Side-chain replacements in a minibinder against LppN

The target is LppN, a lipoprotein from Actinomycetes. The sequence used here, which may be one domain of the protein, is: MTAAPARQPRSVKWVDLQPGDCLAEPPPSDPAVVLVSVVDCAGPHHAEAYLRAPIPVNAALDDVATRECAAGLAHYTGATPAAGTYTATYLIDSDQDRTADNPYPSTVICLLQAADAQVMSGSARR

The starting binder, 65 residues long, is: QISSPDFDRLSEAEKAKVRELFREWAASSSAPLVLVRFLLGGENYVFAYDRDRDEGRKARAPILR

Co-folded model of the target and the binder:
């Protein structure tokens, strides 16, 4: 059996996104959305996951997420922040229970989009 | 103040924790939109915060396995 010429799209829980995964649609914004469509980065896509990083317990989630995603974007793309080629946002996956003082770590998942909101083709990885 | 149908079903203790999370994010976040999965009393919730468009997003109990 010959290999397909391009990867088939797959449904992925957004909590399971990995660096290098390209999303057919912009990052999810509806809290009811569980699954996103991961597609071949060579084809059209609207977002790319580029970093998963731990957030230590008791850390300020937004401060850590913002810092990690900004540093990771420069590293992943090779683009300077001043170039303004990409914007970043993030998703948080946490097992921390807000009614308890149980210290569980959280994970930030960083996603990039084109700054002009246009569809991308090709991975942003450099 | 947070306003959402799913939020209204939470206990007062749970509401207080969600309000604390909102206050932290509202004070420091520069991201336009964030989804956060977390637990309240052992149940999964996903919360959406939109700094630029709409504050006070739904707290939901989706089952993420």

The site centres on a target strand running from A88 to S94 and the charged loop after it, D95 to T99. Nearby on the target lie W14, a loop containing P28, S29 and P31, and a helix bearing L61, D62 and T66. All structures and outcomes here are computed predictions, untested by experiment. Each variant is made from the running best, initially the starting binder, and compared with it.

The variant with L39→K and L40→I is predicted to keep the affinity of the running best. Both positions end the binder's first strand. Lysine preserves the backbone hydrogen bonds to target Q96 and R98 but stops packing against D95, while isoleucine loses the packing on target R98 and T99. The backbone bonds may be enough here. Neither replacement is kept.

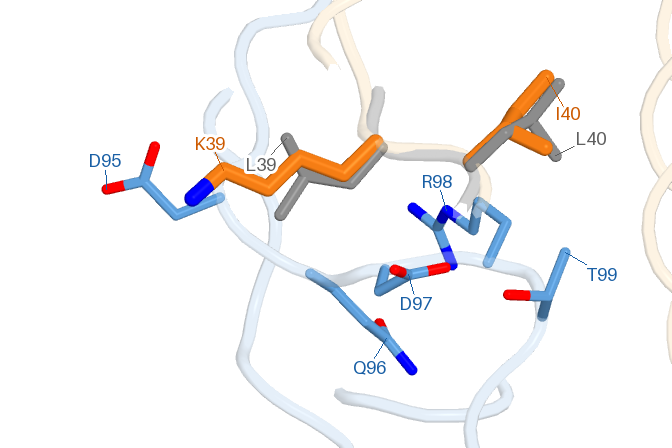
L39→K and L40→I beside target D95 to T99, with old side chains gray, new ones orange and target residues blue. Throughout, dashed lines are the polar contacts of just the one model drawn; the text follows the consensus of the predictions, so the two can differ.

Once K17→W is made, the binder is expected to grip the target about as tightly as before. This helix position rests against target R98 with either side chain. Other binder contacts with that arginine disappear as new ones form with target A32 and V15, perhaps an even trade. The binder retains K17.

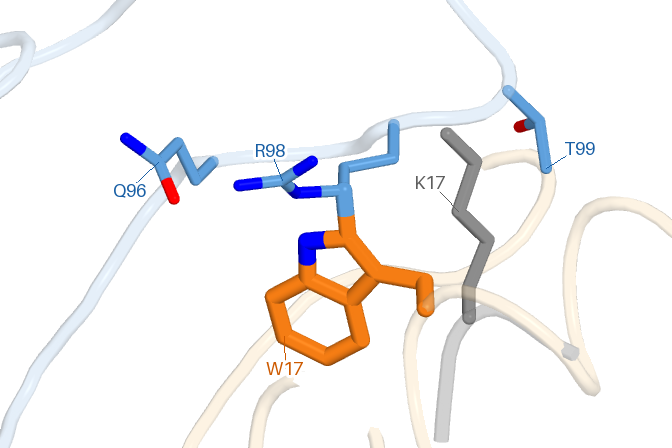
K17→W beside target Q96, R98 and T99.

It would seem that A31→V leaves predicted affinity higher. Alanine in this binder loop only grazes target T89, whereas valine packs against target Y90, and binder S30 gains a hydrogen bond to target T66. The larger nonpolar side chain probably covers aromatic surface that alanine cannot reach. This variant becomes the running best.

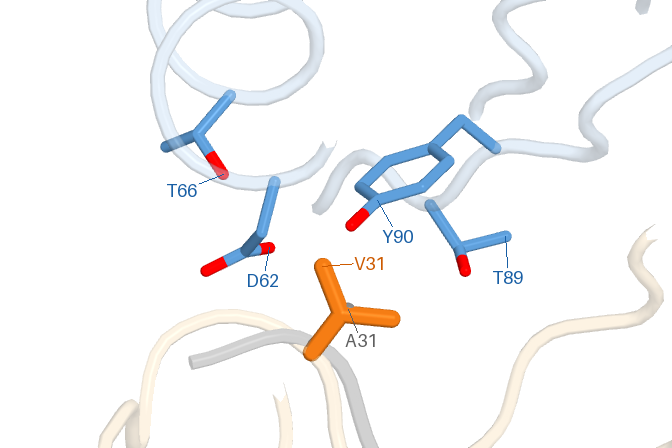
A31→V beside target D62, T66, T89 and Y90.

V31→L with R65→L seems to diminish predicted affinity. Valine had packed on target Y90, and the binder's terminal arginine had formed a salt bridge with target D93. The variant cannot be placed reliably on the target, so a poor fit of leucine in the loop and the loss of the charge are only possible causes. Both replacements are dropped.

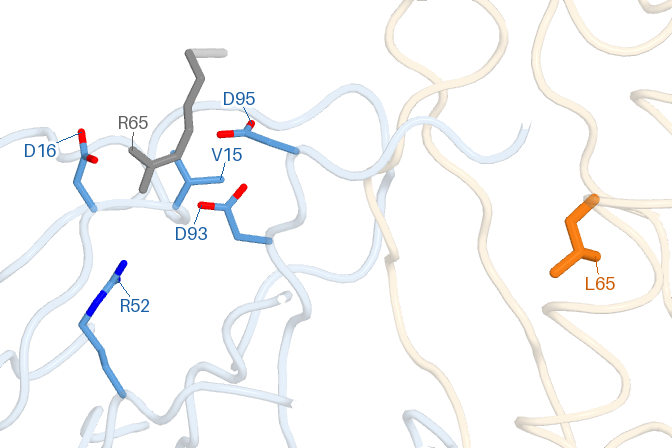
R65→L, laid onto the earlier design's pose, near target V15, D16, R52, D93 and D95.

The predicted change in binding for V36→E with L39→H is a large decrease. In the running best, these strand residues lie against target I92 and target D95 to D97, respectively. No dependable complex emerges for the variant. Placing a carboxylate against isoleucine is plausibly costly, though the histidine may share the blame.

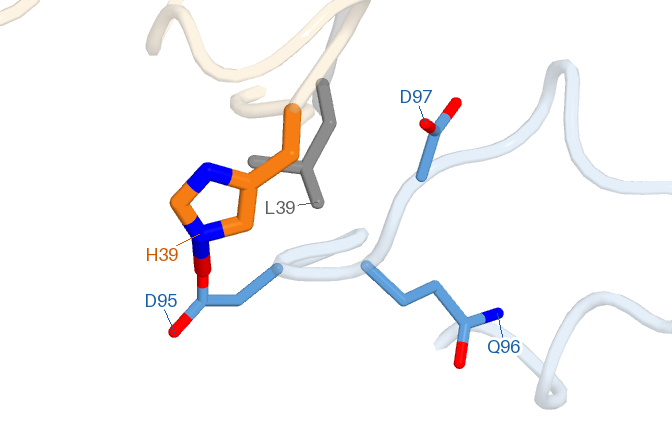
L39→H beside target D95, Q96 and D97.

L39→E with V46→I is worth a look, because it greatly impairs predicted binding. The bound arrangement is uncertain, but glutamate would bring negative charge to where leucine touched target D95 and D97. Binder V46, on the second strand, had packed against target W14 and P31, and the effect of enlarging it cannot be separated out.

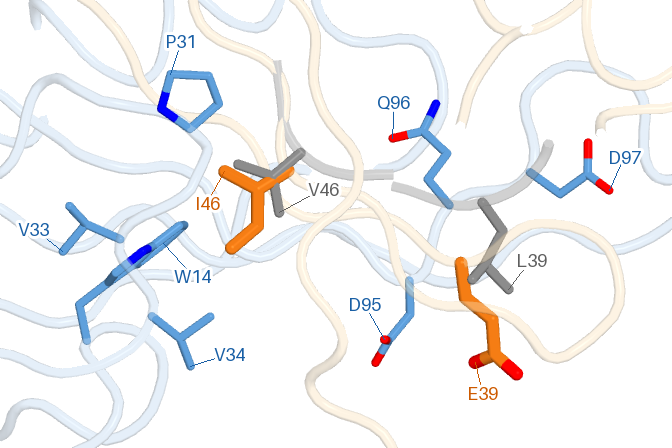
L39→E and V46→I with target W14, P31 and D95 to D97.

The R57→G variant is expected to keep the affinity of the running best. Arginine on the binder's third strand lies against target P31, which glycine hardly reaches, while binder S29 gains a backbone hydrogen bond to target D62. The long side chain appears dispensable, but the replacement is not carried forward.

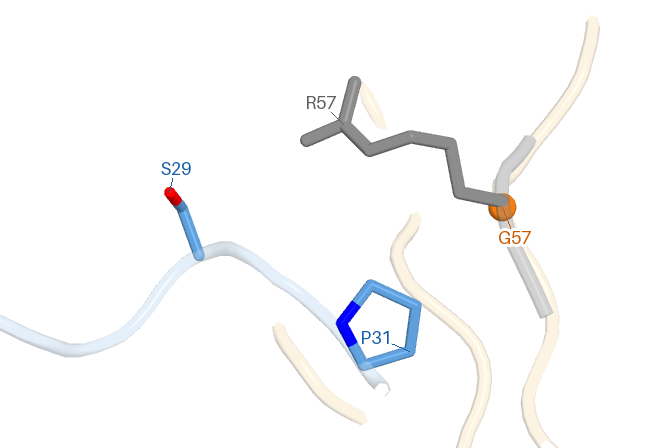
R57→G beside target S29 and P31.

Once W25→Y and L39→K are made, the binder is predicted to grip the target far more loosely. Tryptophan in the binder's helix had packed against target L61, D62 and Y90 and hydrogen-bonded to that tyrosine. The new contacts cannot be established. Since lysine at 39 was tolerated earlier, suspicion falls on the smaller ring at 25, although that earlier background was different.

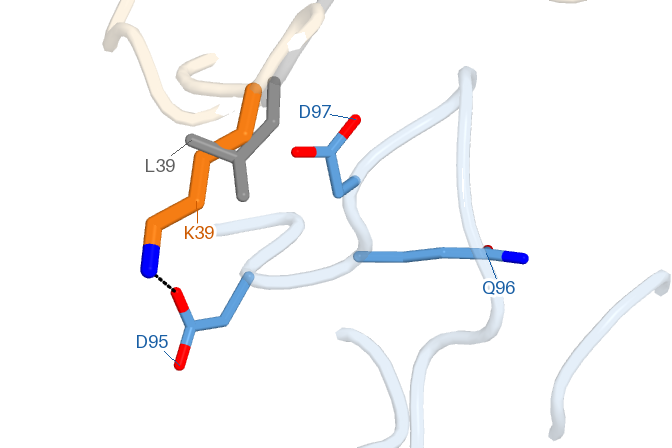
L39→K beside target D95, Q96 and D97.

It would seem that L33→N with L35→I leaves computed affinity where it was. Both sit on the first strand, where asparagine still touches target S29. Isoleucine gives up target D30 and P31 but retains the packing on W14, P28, S29 and L91 and the backbone bond to I92, which probably matter more. The running best is unchanged.

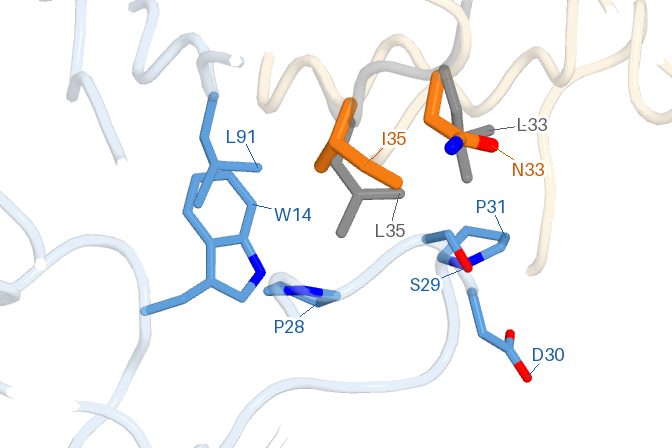
L33→N and L35→I with target W14, P28 to P31 and L91.

R37→V with F47→I seems to diminish predicted affinity sharply, and no trustworthy complex results. Binder R37, midway along the first strand, had packed on target W14, formed salt bridges with D93 and D95, and hydrogen-bonded to the backbone of S94. A valine side chain can supply none of those polar links. Binder F47, on the second strand, scarcely met target P31, though replacing it could disturb the binder's own fold.

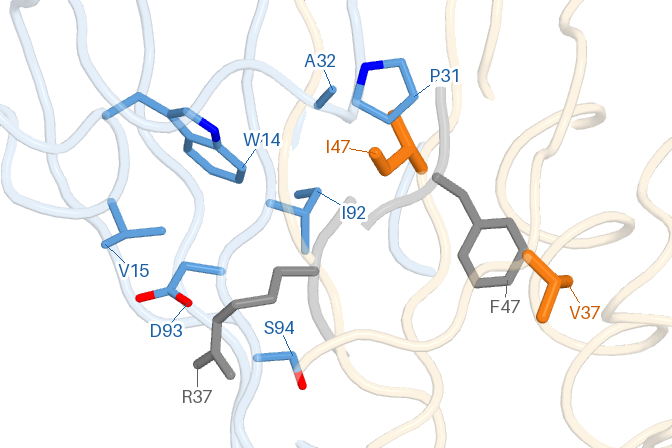
R37→V and F47→I, laid onto the earlier design's pose, near target W14, P31, D93 and S94.

For L33→G with R37→K, the computed change in binding is a decrease. Lysine keeps the salt bridges to target D93 and D95 but loses arginine's side-chain hydrogen bond to the backbone of target S94. Glycine also gives up most of the contact with target S29 and may loosen the strand. Either loss could contribute.

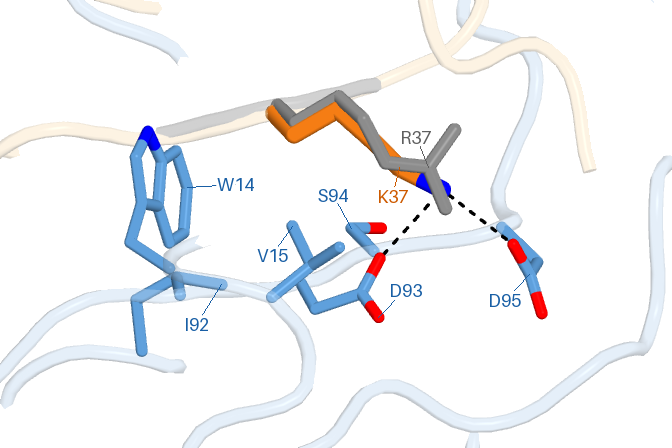
R37→K beside target W14, V15 and I92 to D95.

E24→L with L64→M deserves a look, because it impairs modelled binding. The helix glutamate had brushed target A60 and L61, and leucine finds no lasting contact. In the binder's tail, methionine adds target W14 to the existing contacts with V15 and V34. Elsewhere, binder W25 loses its hydrogen bond to target Y90 and binder L39 its packing on target Q96, which may outweigh that gain.

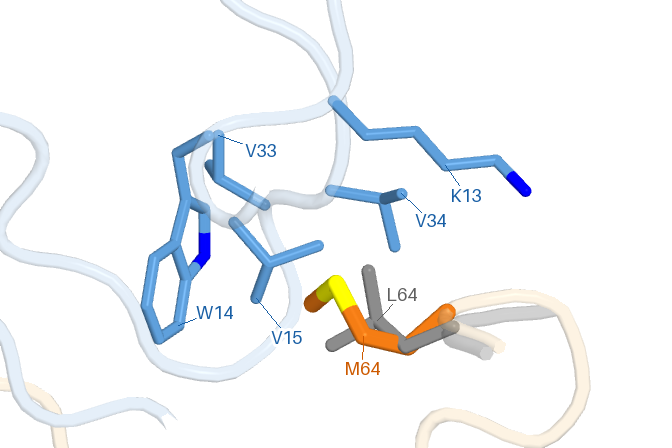
L64→M beside target K13, W14, V15, V33 and V34.

The variant with S30→R and R37→H is predicted to lose much of its affinity, and its position on the target is unresolved. The loop serine had hydrogen-bonded to target T66, where arginine may be too bulky. Histidine, shorter than arginine and mostly neutral, would probably be a poor partner for target D93 and D95.

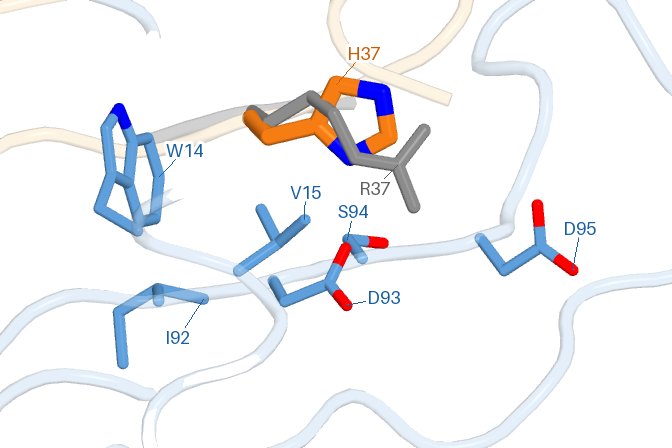
R37→H beside target W14, V15 and I92 to D95.

Once V31→A and L39→K are made, the binder is expected to hold the target far more loosely. The pair removes the valine that packed on target Y90 and the leucine that lay along target D95 to D97, and yields no reliable complex. Yet it differs only at position 40 from the tolerated first variant, so the contacts do not explain the size of the loss.

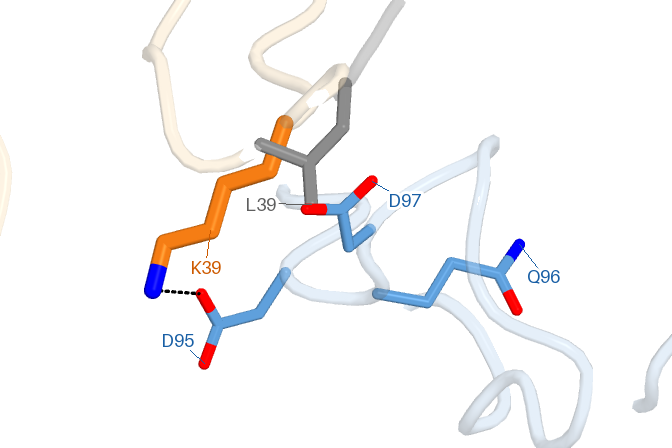
L39→K with target D95, Q96 and D97.

It would seem that G41→S with K58→L leaves predicted affinity much higher. Serine, in the loop after the first strand, makes the same backbone hydrogen bonds to target D97 and T99 as glycine did. Position 58, on the third strand, only skims target P31 before and after. The contacts offer no explanation, though either replacement might steady the binder's own structure. Both enter the running best, joining V31.

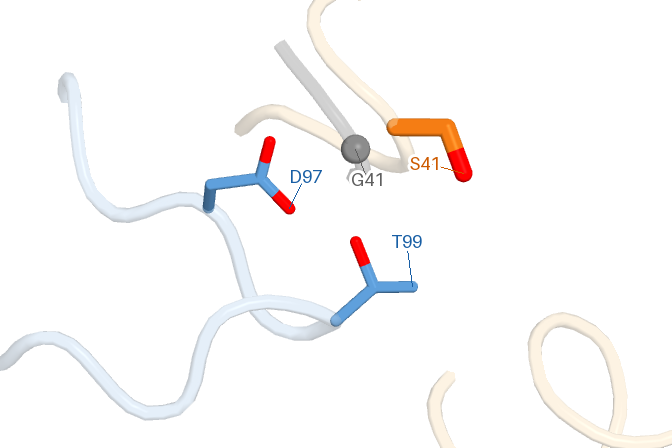
G41→S beside target D97 and T99.

L35→D with G42→R seems to diminish computed affinity severely, leaving no credible bound arrangement. The strand leucine had nestled against target W14, P28 and L91, a nonpolar patch likely to reject aspartate. The loop glycine had bonded through its backbone to target D97, possibly in a conformation that arginine adopts less readily.

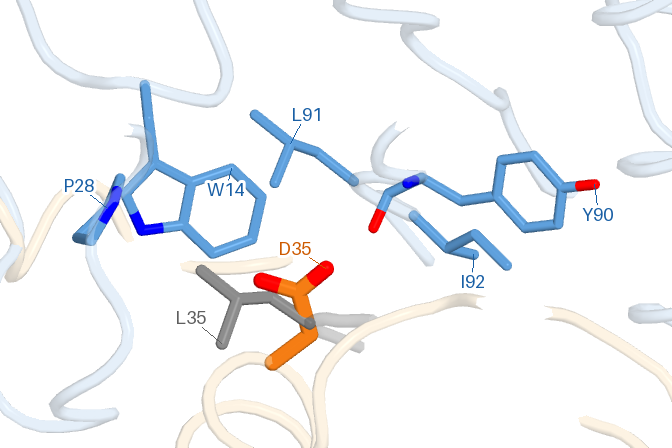
L35→D, laid onto the earlier design's pose, near target W14, P28 and Y90 to I92.

The predicted effect of L39→E with R57→Y is a decrease in binding. Glutamate keeps the backbone bonds to target Q96 and R98 but sits close to the like charges of D95 and D97. Tyrosine still packs on target P31 but lacks arginine's hydrogen bond to the backbone of target S29. Repulsion would fit both variants carrying E39, although neither isolates it.

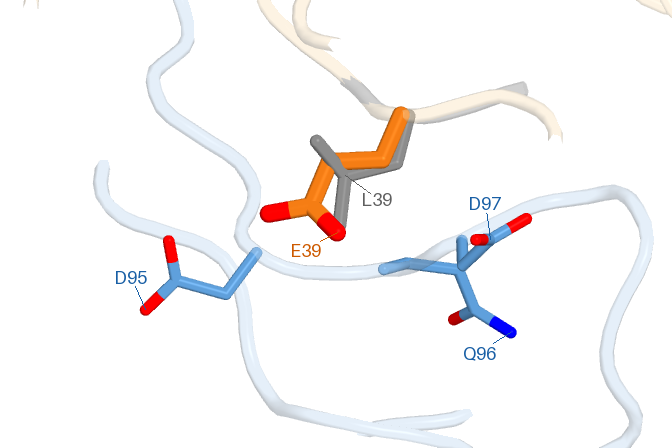
L39→E beside target D95, Q96 and D97.

L33→H with I63→D is worth a look, because it improves predicted binding. Histidine rests against target S29 as leucine did. In the binder's tail, isoleucine had little contact with target K13, whereas aspartate forms a backbone hydrogen bond with it, and its negative charge may also suit that lysine. The credit cannot be divided, and both replacements pass into the running best.

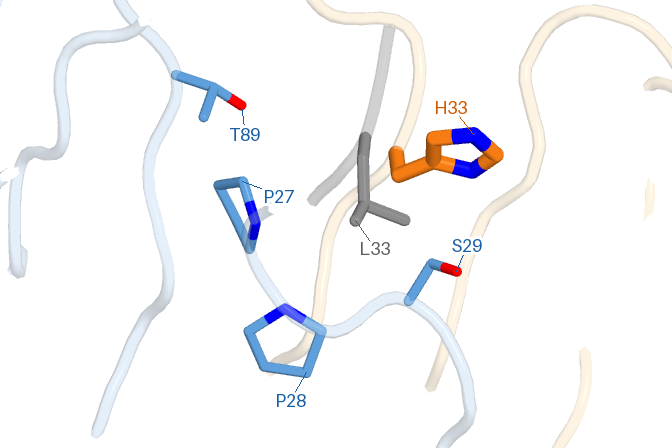
L33→H beside target P27, P28, S29 and T89.

The variant with E14→D and R37→K is predicted to lose affinity. Helix position 14 hardly meets target T99 with either acid. Lysine again preserves the salt bridges but loses the side-chain bond to the backbone of target S94, along with packing on target V15. The recurrence suggests that arginine's guanidinium group offers more than charge. Neither replacement is kept.

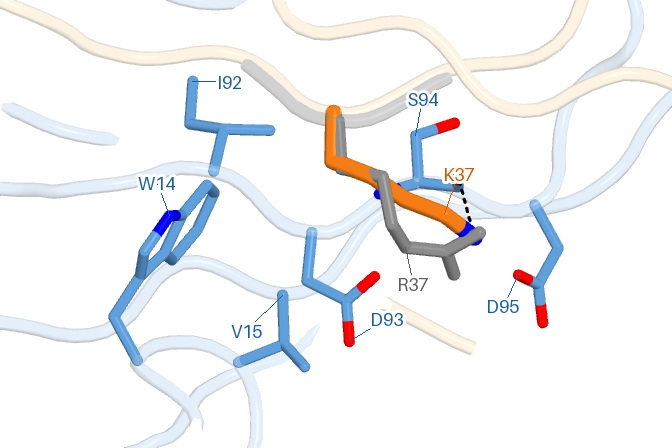
R37→K with target W14, V15 and I92 to D95.

The best design overall carries A31→V, L33→H, G41→S, K58→L and I63→D, and is predicted to bind far better than the start, with a confidently modelled interface. Its sequence is: QISSPDFDRLSEAEKAKVRELFREWAASSSVPHVLVRFLLSGENYVFAYDRDRDEGRLARAPDLR

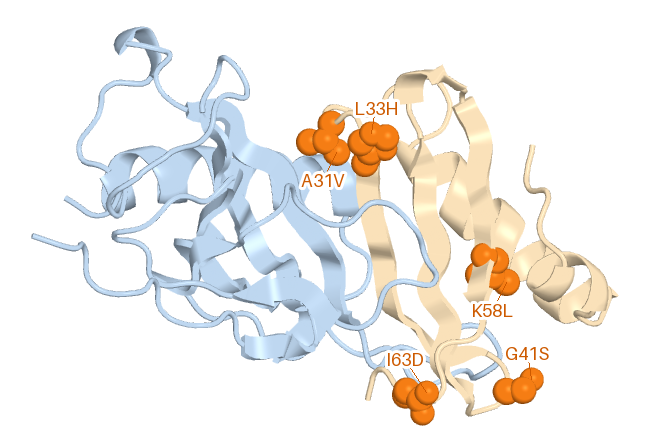
The whole final complex, with the target pale blue, the binder pale orange and side chains that differ from the start as orange spheres.

The predictions favor a binder whose first strand pairs, through the backbone of positions 35, 37 and 39, with target I92, S94, Q96 and R98. Along that strand they favor leucine or isoleucine at 35 for the patch around target W14, valine at 36 against target I92, arginine at 37 for target D93 to D95, and leucine at 39. Target Y90 is best served by valine at binder position 31, with tryptophan at 25 alongside. Binder S41 with L58, and H33 with D63, are favored as pairs, while positions 17 and 57 tolerate very different side chains. Judging from variants with paired replacements, the things to avoid are acidic residues at binder positions 35, 36 and 39, the loss of R37 even to lysine, and lysine at 39, which is tolerated only in the variant that also carries I40.